# Designing a minibinder against a Chloroflexota lipoyl-binding domain-containing protein

Target, a lipoyl-binding domain-containing protein from Chloroflexota: MKTTFDTQTIELNPSDDGYIAVVNGKTVTVQVIRAANGRMDLLIDGQRVTAHVSSDVAKRWVTLNGQTLMLTKTSGAKKGVRHDHAGGLIAPMPGQIRSVSVSVGEAVKKGQTLLTMEAMKMEIRIQALKDGVVKSVSVTQGQTVEREQILVEVE

Starting binder: DDDFFKQLKESMLKVMRKELGIDDEELEEAFEDYQEQMEDFMKQMAKEGGEISGFELAIMYIVGMFVYFMFFAEDNQ

Predicted structure:
């Protein structure tokens, strides 16, 4: 079966409030309202669109308008490489620190949220990669951080 | 249209380079992975006899892109 997509074109550019998509020469505004708790709400040309996101360790299921897209990061093993400078957790992208939930000397468990940051107009949780003790906290609430900036060190 | 993925790649590179602050090589690898997964989705949908409008497909690509790159960027290894 041939899809109707063969003649479609799409272009996406950032704007102050979100993004502007051009689909077959027609301009469509896209704004992410919220992305949390397994739900993403968008405004597309002012019309509300809701996507539901179910998650597993290596998989995300995105359900939109009765269609489900499964996205997998490469393999079940973690193949994404993040530089671990001196054993530190780093910022995955530029953003602003929203909260810091741990202190130096605190014991933490793998998967425990250590801090949160805002990026791409959504909250991102920075979680411990292993059980350990917080060695240092290099950021404070409200601080702007850059990609790969060290945030917290766990030993 | 086999040129659709090329156009999407160009647009995604412009957006994600600025939003994520990652280098072009890492971004290219991420896009190729995303493109392969979207192609698999399209093949599966076609096997199930589904049809989707070009507009609906474009929205799915845009939403999937945000989820993929959020997922990619949040992967803390």

All structures and binding effects below are computed predictions that would need testing at the bench.

## 1. Gln7His/Ala46Tyr/Ala73Ile

This mutant is predicted to be neutral, so the starting design remains the baseline. Binder Gln7 in helix 1 and Ala46 in helix 2 only graze the target, and neither replacement finds a stable partner. In helix 3, Ile73 keeps alanine's contact with target Met93 and also reaches Pro92, but the added hydrophobic contact brings no net gain in this combination.

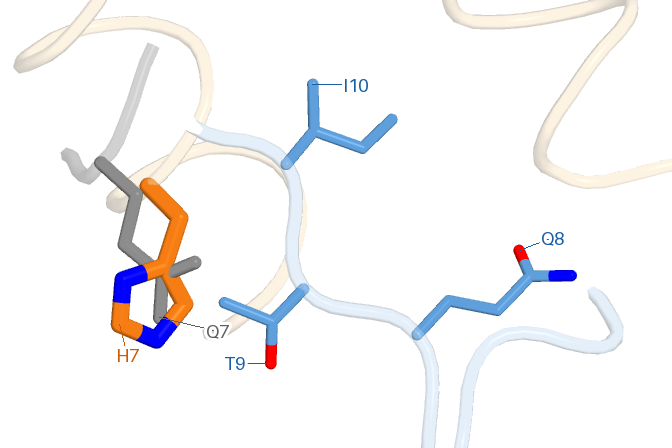
Binder Gln7His near target Gln8, Thr9 and Ile10, with the old side chain in gray, the new one in orange and target residues in blue. Here and below, any dashes link polar atoms that lie close in one sampled model; only those that persist from model to model count as bonds in the text.

## 2. Asp2Glu/Phe71Trp

The pair outperforms the baseline in silico and is carried forward. Binder Phe71, in helix 3, lies against target Ala58, Arg60 and Lys73. Tryptophan keeps these partners and adds target Lys59, Leu71 and Thr72. A broad indole suits a surface formed partly by the aliphatic stems of lysine and arginine. Binder residue 2 has no lasting contact in either form, so Trp71 is the likelier contributor, although it is not tested alone.

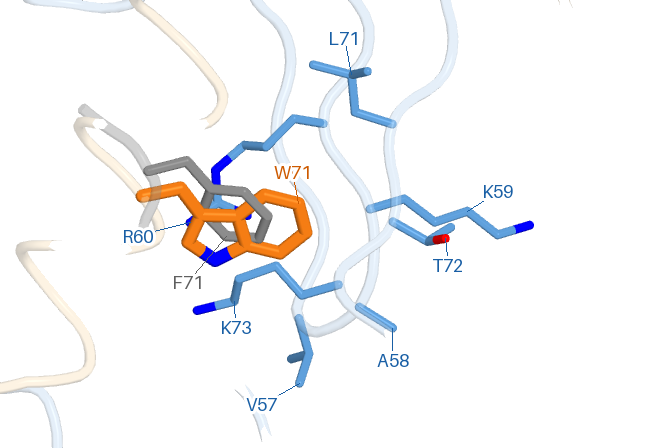
Binder Phe71Trp beside target Ala58, Lys59, Arg60, Leu71, Thr72 and Lys73.

## 3. Ser11Ile/Ile22Thr/Glu26Arg

Together these substitutions are predicted to be neutral, and none is kept. Binder Ser11, in helix 1, hydrogen-bonds to the backbone of target Leu12, whereas isoleucine lacks the hydroxyl and touches target Met1 instead. In the following loop, Thr22 adds a hydrogen bond to target Arg147. Binder Arg26 replaces a salt bridge to target Arg82 with a like-charge pairing. The gains and losses may offset one another.

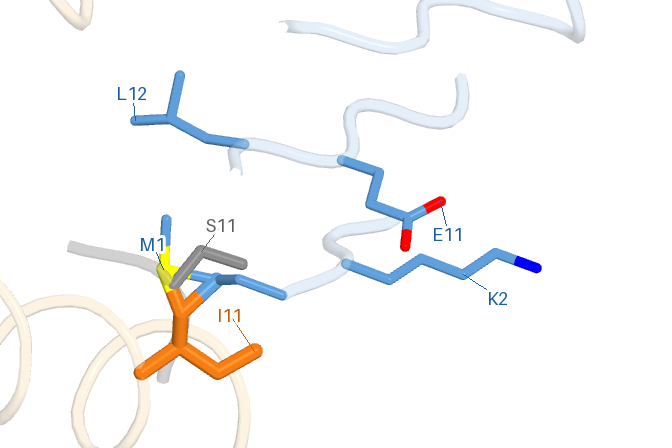
Binder Ser11Ile with target Met1, Lys2, Glu11 and Leu12.

## 4. Phe4Asp/Tyr34Phe/Trp71Met

The computed effect is neutral, leaving the baseline unchanged. At the start of helix 1, binder Phe4 contacts target Gln8 and Ile10, while Asp4 forms a salt bridge with target Lys2. Binder Phe34 rests on target Leu71 just as tyrosine does. Met71 preserves the tryptophan's contacts except for target Thr72, suggesting that a long, flexible nonpolar side chain can also cover this patch.

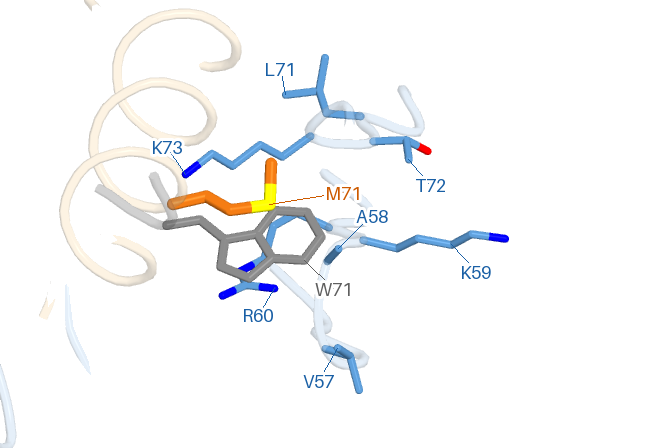
Binder Trp71Met against target Ala58, Lys59, Arg60, Leu71, Thr72 and Lys73.

## 5. Glu56Asp

This single substitution is predicted to be beneficial and joins the baseline. Binder residue 56, early in helix 3, keeps its charge and loses a methylene, and both versions only brush target Asn65. Elsewhere, binder Ile62 loses contact with target Leu12 and Val30. The gain belongs to Asp56, but the contacts do not explain it.

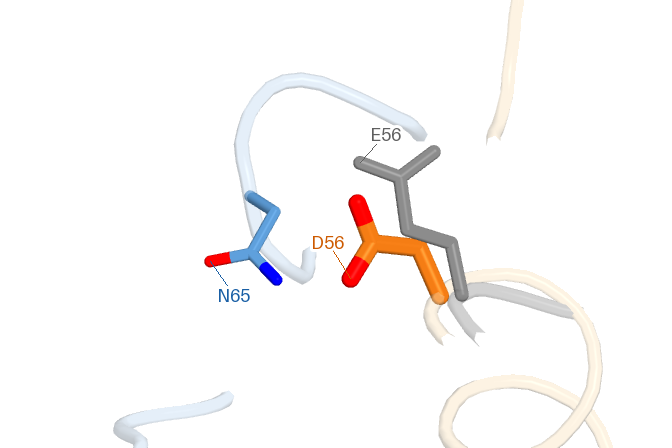
Binder Glu56Asp next to target Asn65.

## 6. Glu29Ile/Tyr61Asn/Tyr68Phe

In silico this mutant is level with the baseline, and it is set aside. Binder Ile29, in helix 2, reaches target Gly76, where glutamate has no stable partner. In helix 3, Tyr61 lies against target Phe5, but the smaller Asn61 meets Ile10 instead. Phe68 settles onto target Leu71 and Lys73, turning a marginal contact into a firmer one. The lost aromatic pairing and binder Val67's lost contact with target Leu71 may balance these additions.

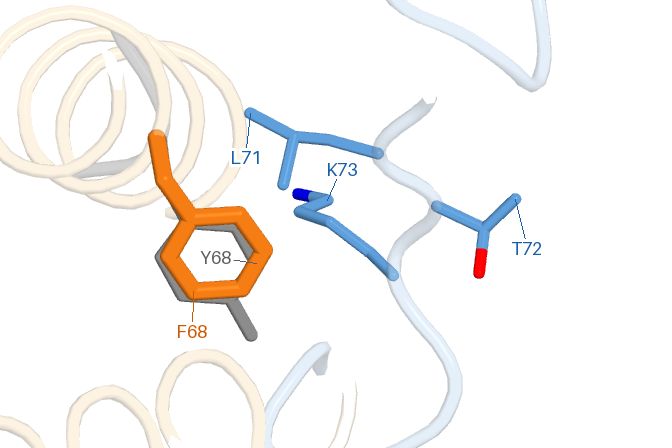
Binder Tyr68Phe near target Leu71, Thr72 and Lys73.

## 7. Gln37Ser/Gly50Ser/Ala58Gly

The combination is predicted to be beneficial, and all three substitutions are retained. In helix 2, binder Ser37 does the same job as glutamine with a shorter side chain, touching target Leu71 and hydrogen-bonding to the Thr72 backbone. Binder loop residue 50 stays free of the target. Gly58 gives up most of alanine's contact with target Ile10 and Val23.

Meanwhile, binder Asp33 gains a hydrogen bond to the target Thr74 backbone, Phe41 reaches target Gln67, and Tyr34 loses target Leu71. Smaller side chains may let the helices seat differently, but no single substitution can be credited.

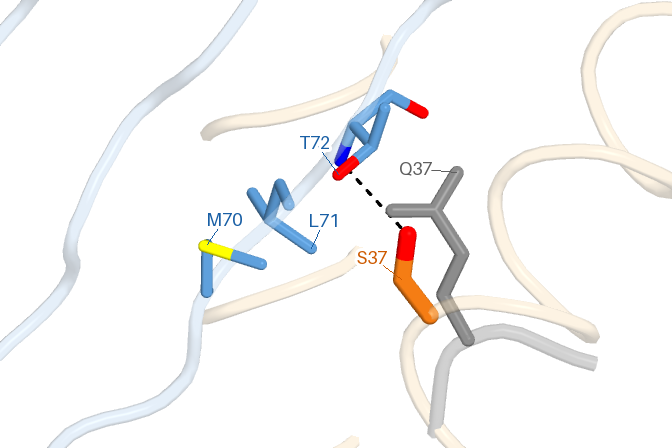
Binder Gln37Ser alongside target Met70, Leu71 and Thr72.

## 8. Glu25Asp

Shortening this acidic side chain is predicted to be neutral, so Glu25 stays. The residue sits near the start of binder helix 2 and has no persistent target contact in either form, which fits the unchanged result.

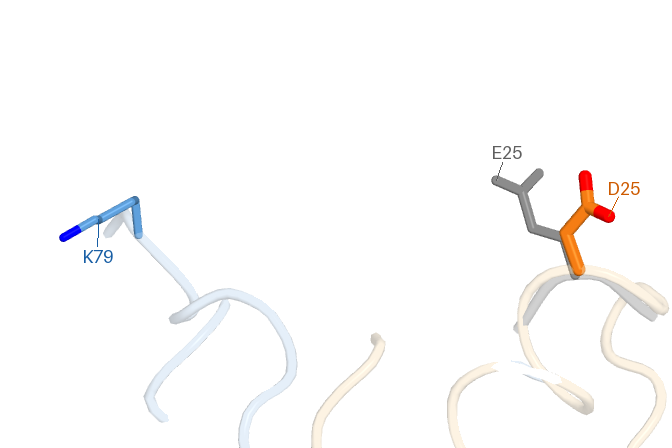
Binder Glu25Asp with target Lys79.

## 9. Ile22Asp/Ile52Leu

This pair neither outperforms nor underperforms in silico and is not adopted. Both residues are in binder loops. Asp22 replaces nonpolar contact with target Arg147 by a salt bridge, and Leu52 sits against target Gln67, which isoleucine only skims. However, binder Met45 loses that same Gln67, so the leucine may merely replace an existing contact. Exposed salt bridges also often yield little, because water competes for both charges.

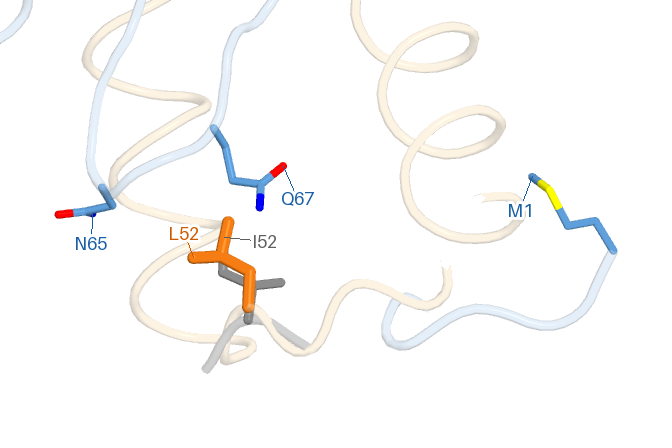
Binder Ile52Leu near target Met1, Asn65 and Gln67.

## 10. Gly21Asp/Phe66Leu/Met70Gln

The mutant outperforms in silico and becomes the baseline. In helix 3, binder Phe66 contacts target Tyr19, Val32, Met40 and Met120. Leucine stays in this hydrophobic pocket, touching Tyr19, Met40 and Met122. A turn further on, binder Met70 makes nonpolar contacts with target Ala35, Met120 and Met122. Gln70 keeps Met122 and hydrogen-bonds to the backbones of Ala35 and Glu123.

An amide that satisfies backbone groups beside a nonpolar pocket is a plausible source of the gain, though it is not isolated. Binder Asp21 lands near the like charge of target Glu148 and may simply be tolerated.

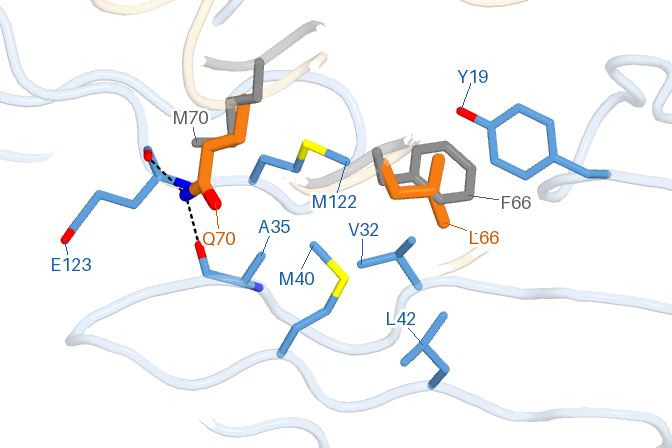
Binder Phe66Leu/Met70Gln among target Tyr19, Val32, Ala35, Met40, Leu42, Met122 and Glu123.

## 11. Leu20Met

The prediction for this substitution is neutral, and leucine is retained. From the loop after helix 1, binder Leu20 touches target Met93, and methionine extends to Pro92 as well. Either hydrophobic side chain appears adequate here.

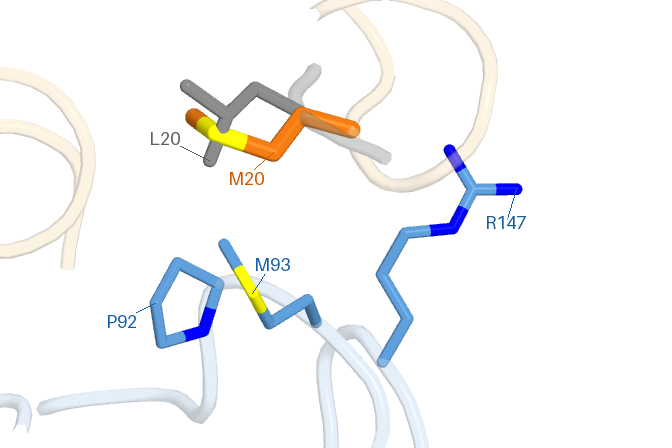
Binder Leu20Met with target Pro92, Met93 and Arg147.

## 12. Asp33Gly

Removing this side chain is predicted to be neutral, and the baseline stands. Binder Asp33, in helix 2, lies along target Thr72, Lys73 and Thr74 and hydrogen-bonds to both the backbone and side chain of Thr74. Glycine leaves only glancing contact. These hydrogen bonds therefore seem to contribute little, perhaps because water can readily replace them.

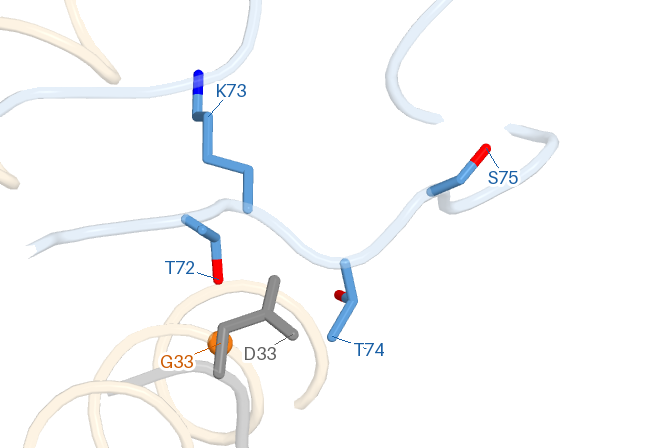
Binder Asp33Gly beside target Thr72, Lys73, Thr74 and Ser75.

## 13. Glu19Ile/Asp21Leu/Asp33Met

This mutant underperforms in silico and is dropped. Binder Ile19 keeps glutamate's contacts with target Met93 and Met120. Leu21 removes the like-charge pairing, touches target Arg147 and Glu148, and makes a main-chain hydrogen bond with Pro92. Binder Met33 loses the bonds to target Thr74 and contacts only Lys73.

Since glycine is tolerated at binder position 33, losing those bonds is unlikely to be the whole explanation. Replacing three acidic residues with hydrophobic ones may be costly on a partly exposed surface, but the contacts identify no single cause.

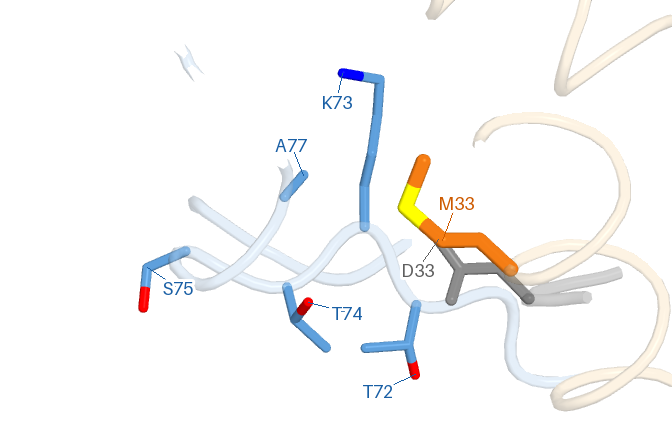
Binder Asp33Met near target Thr72, Lys73, Thr74, Ser75 and Ala77.

## 14. Ala30Asp/Gly58Asp/Glu74Met

These substitutions are predicted to be strongly deleterious, and none is kept. Binder Glu74, late in helix 3, lies against target Ile124 and Arg125, forming a salt bridge with the arginine and a hydrogen bond to its backbone. Met74 has no stable target contact at all. Binder Asp58 hydrogen-bonds to target Thr7 but puts a charge against nonpolar Val23, and Asp30 gains a salt bridge to target Lys73 and a hydrogen bond to Ser75.

The lost Glu74 anchor and the cost of partly burying Asp58 are both plausible causes, and this mutant cannot separate them.

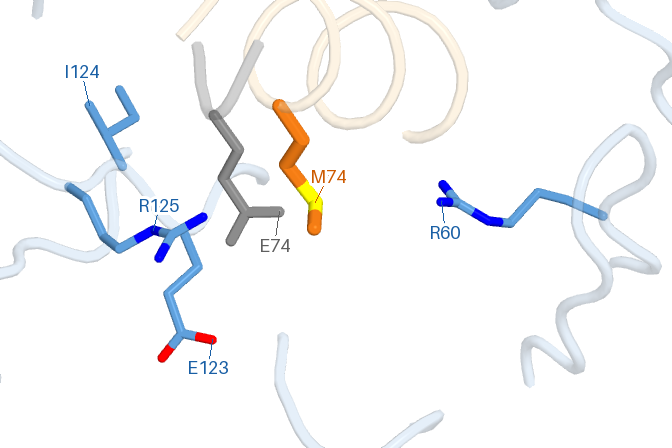
Binder Glu74Met with target Arg60, Glu123, Ile124 and Arg125.

## 15. Lys18Arg/Tyr34Phe

The pair is predicted to be beneficial and enters the baseline. Just after helix 1, binder Lys18 touches only target Pro14. Arginine also reaches target Tyr19 and Met120 and hydrogen-bonds to the backbones of Ser15 and Gly18. Its flat guanidinium group is well suited to donating hydrogen bonds to a loop's carbonyls.

Binder Phe34 restores the contact with target Leu71 that Tyr34 has lost. Tyr34Phe also appears in neutral mutant 4, which points toward Arg18, but the background differs and both may contribute.

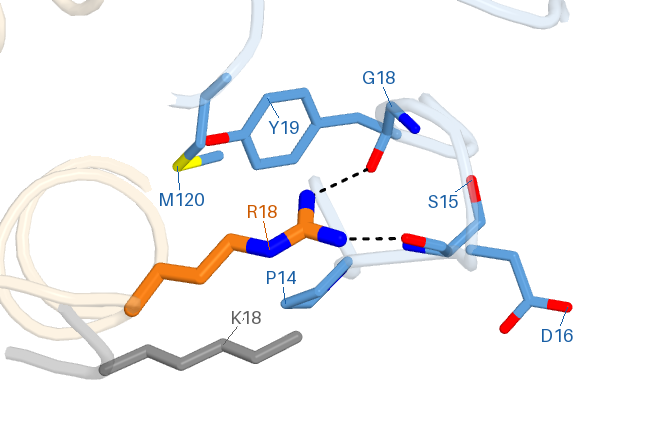
Binder Lys18Arg against target Pro14, Ser15, Asp16, Gly18, Tyr19 and Met120.

## 16. Phe4Thr/Ser37Ala/Val67Ile

In silico this mutant underperforms by a wide margin, so the baseline is kept. Binder Thr4 retains target Phe5 but loses Gln8 and Ile10, while nearby binder Gln7 and Lys14 lose hydrogen bonds to the target. Ala37 still touches target Leu71 but cannot make serine's hydrogen bond, which in this baseline goes to the Met70 backbone. In helix 3, Ile67 keeps target Val53, Val62 and Leu71 and exchanges Arg60 for Met40.

Crowding at binder position 67 or the missing hydroxyl could be responsible. Phe4 is replaced without net cost in mutant 4, so its loss alone is a less convincing explanation.

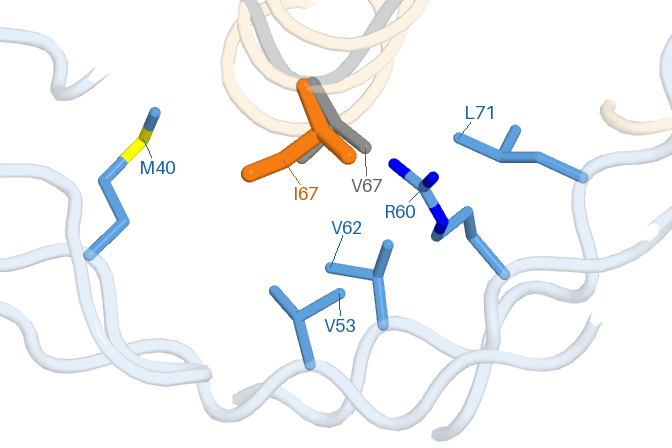
Binder Val67Ile among target Met40, Val53, Arg60, Val62 and Leu71.

## The best design and what the predictions favor

The best design is mutant 15, which far outperforms the start in silico and has a confidently modelled interface. It carries Asp2Glu/Lys18Arg/Gly21Asp/Tyr34Phe/Gln37Ser/Gly50Ser/Glu56Asp/Ala58Gly/Phe66Leu/Met70Gln/Phe71Trp.

Final binder: DEDFFKQLKESMLKVMRRELDIDDEELEEAFEDFQESMEDFMKQMAKEGSEISGFDLGIMYIVGMLVYFQWFAEDNQ

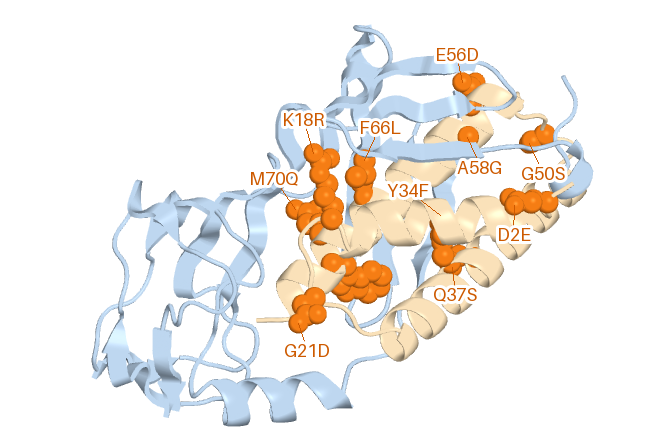
The whole final complex, with the target in pale blue, the binder in pale orange and side chains that differ from the start as orange spheres.

The predictions favor a hydrophobic face along binder helix 3. Leu66 sits against target Tyr19, Val32, Met40 and Met122, Val67 against Val53, Val62 and Leu71, and a large nonpolar residue at binder position 71, here tryptophan, spans target Ala58 to Arg60 and Leu71 to Lys73. Binder Phe55, Ile59, Met60 and Val63 extend this face but are never varied. Helix 2 adds nonpolar contact through Phe34, Met38 and Phe41 along target Gln67 to Leu71.

Around that core, the favored polar side chains reach the target's backbone: binder Arg18 to Ser15 and Gly18, Ser37 to Met70, Gln70 to Ala35 and Glu123, and Glu74 to Arg125, with which it also pairs by charge. Most of this evidence comes from combined substitutions. Only the preference for aspartate over glutamate at binder position 56 is a gain shown in isolation, and it remains unexplained.

The predictions argue for caution about putting a charge at binder position 58, removing the polar groups at 37 or 74, enlarging Val67, or making the acidic residues at 19, 21 and 33 hydrophobic together. Extra peripheral contacts, such as those offered at binder positions 20, 22 and 52, bring no predicted gain in the mutants tried.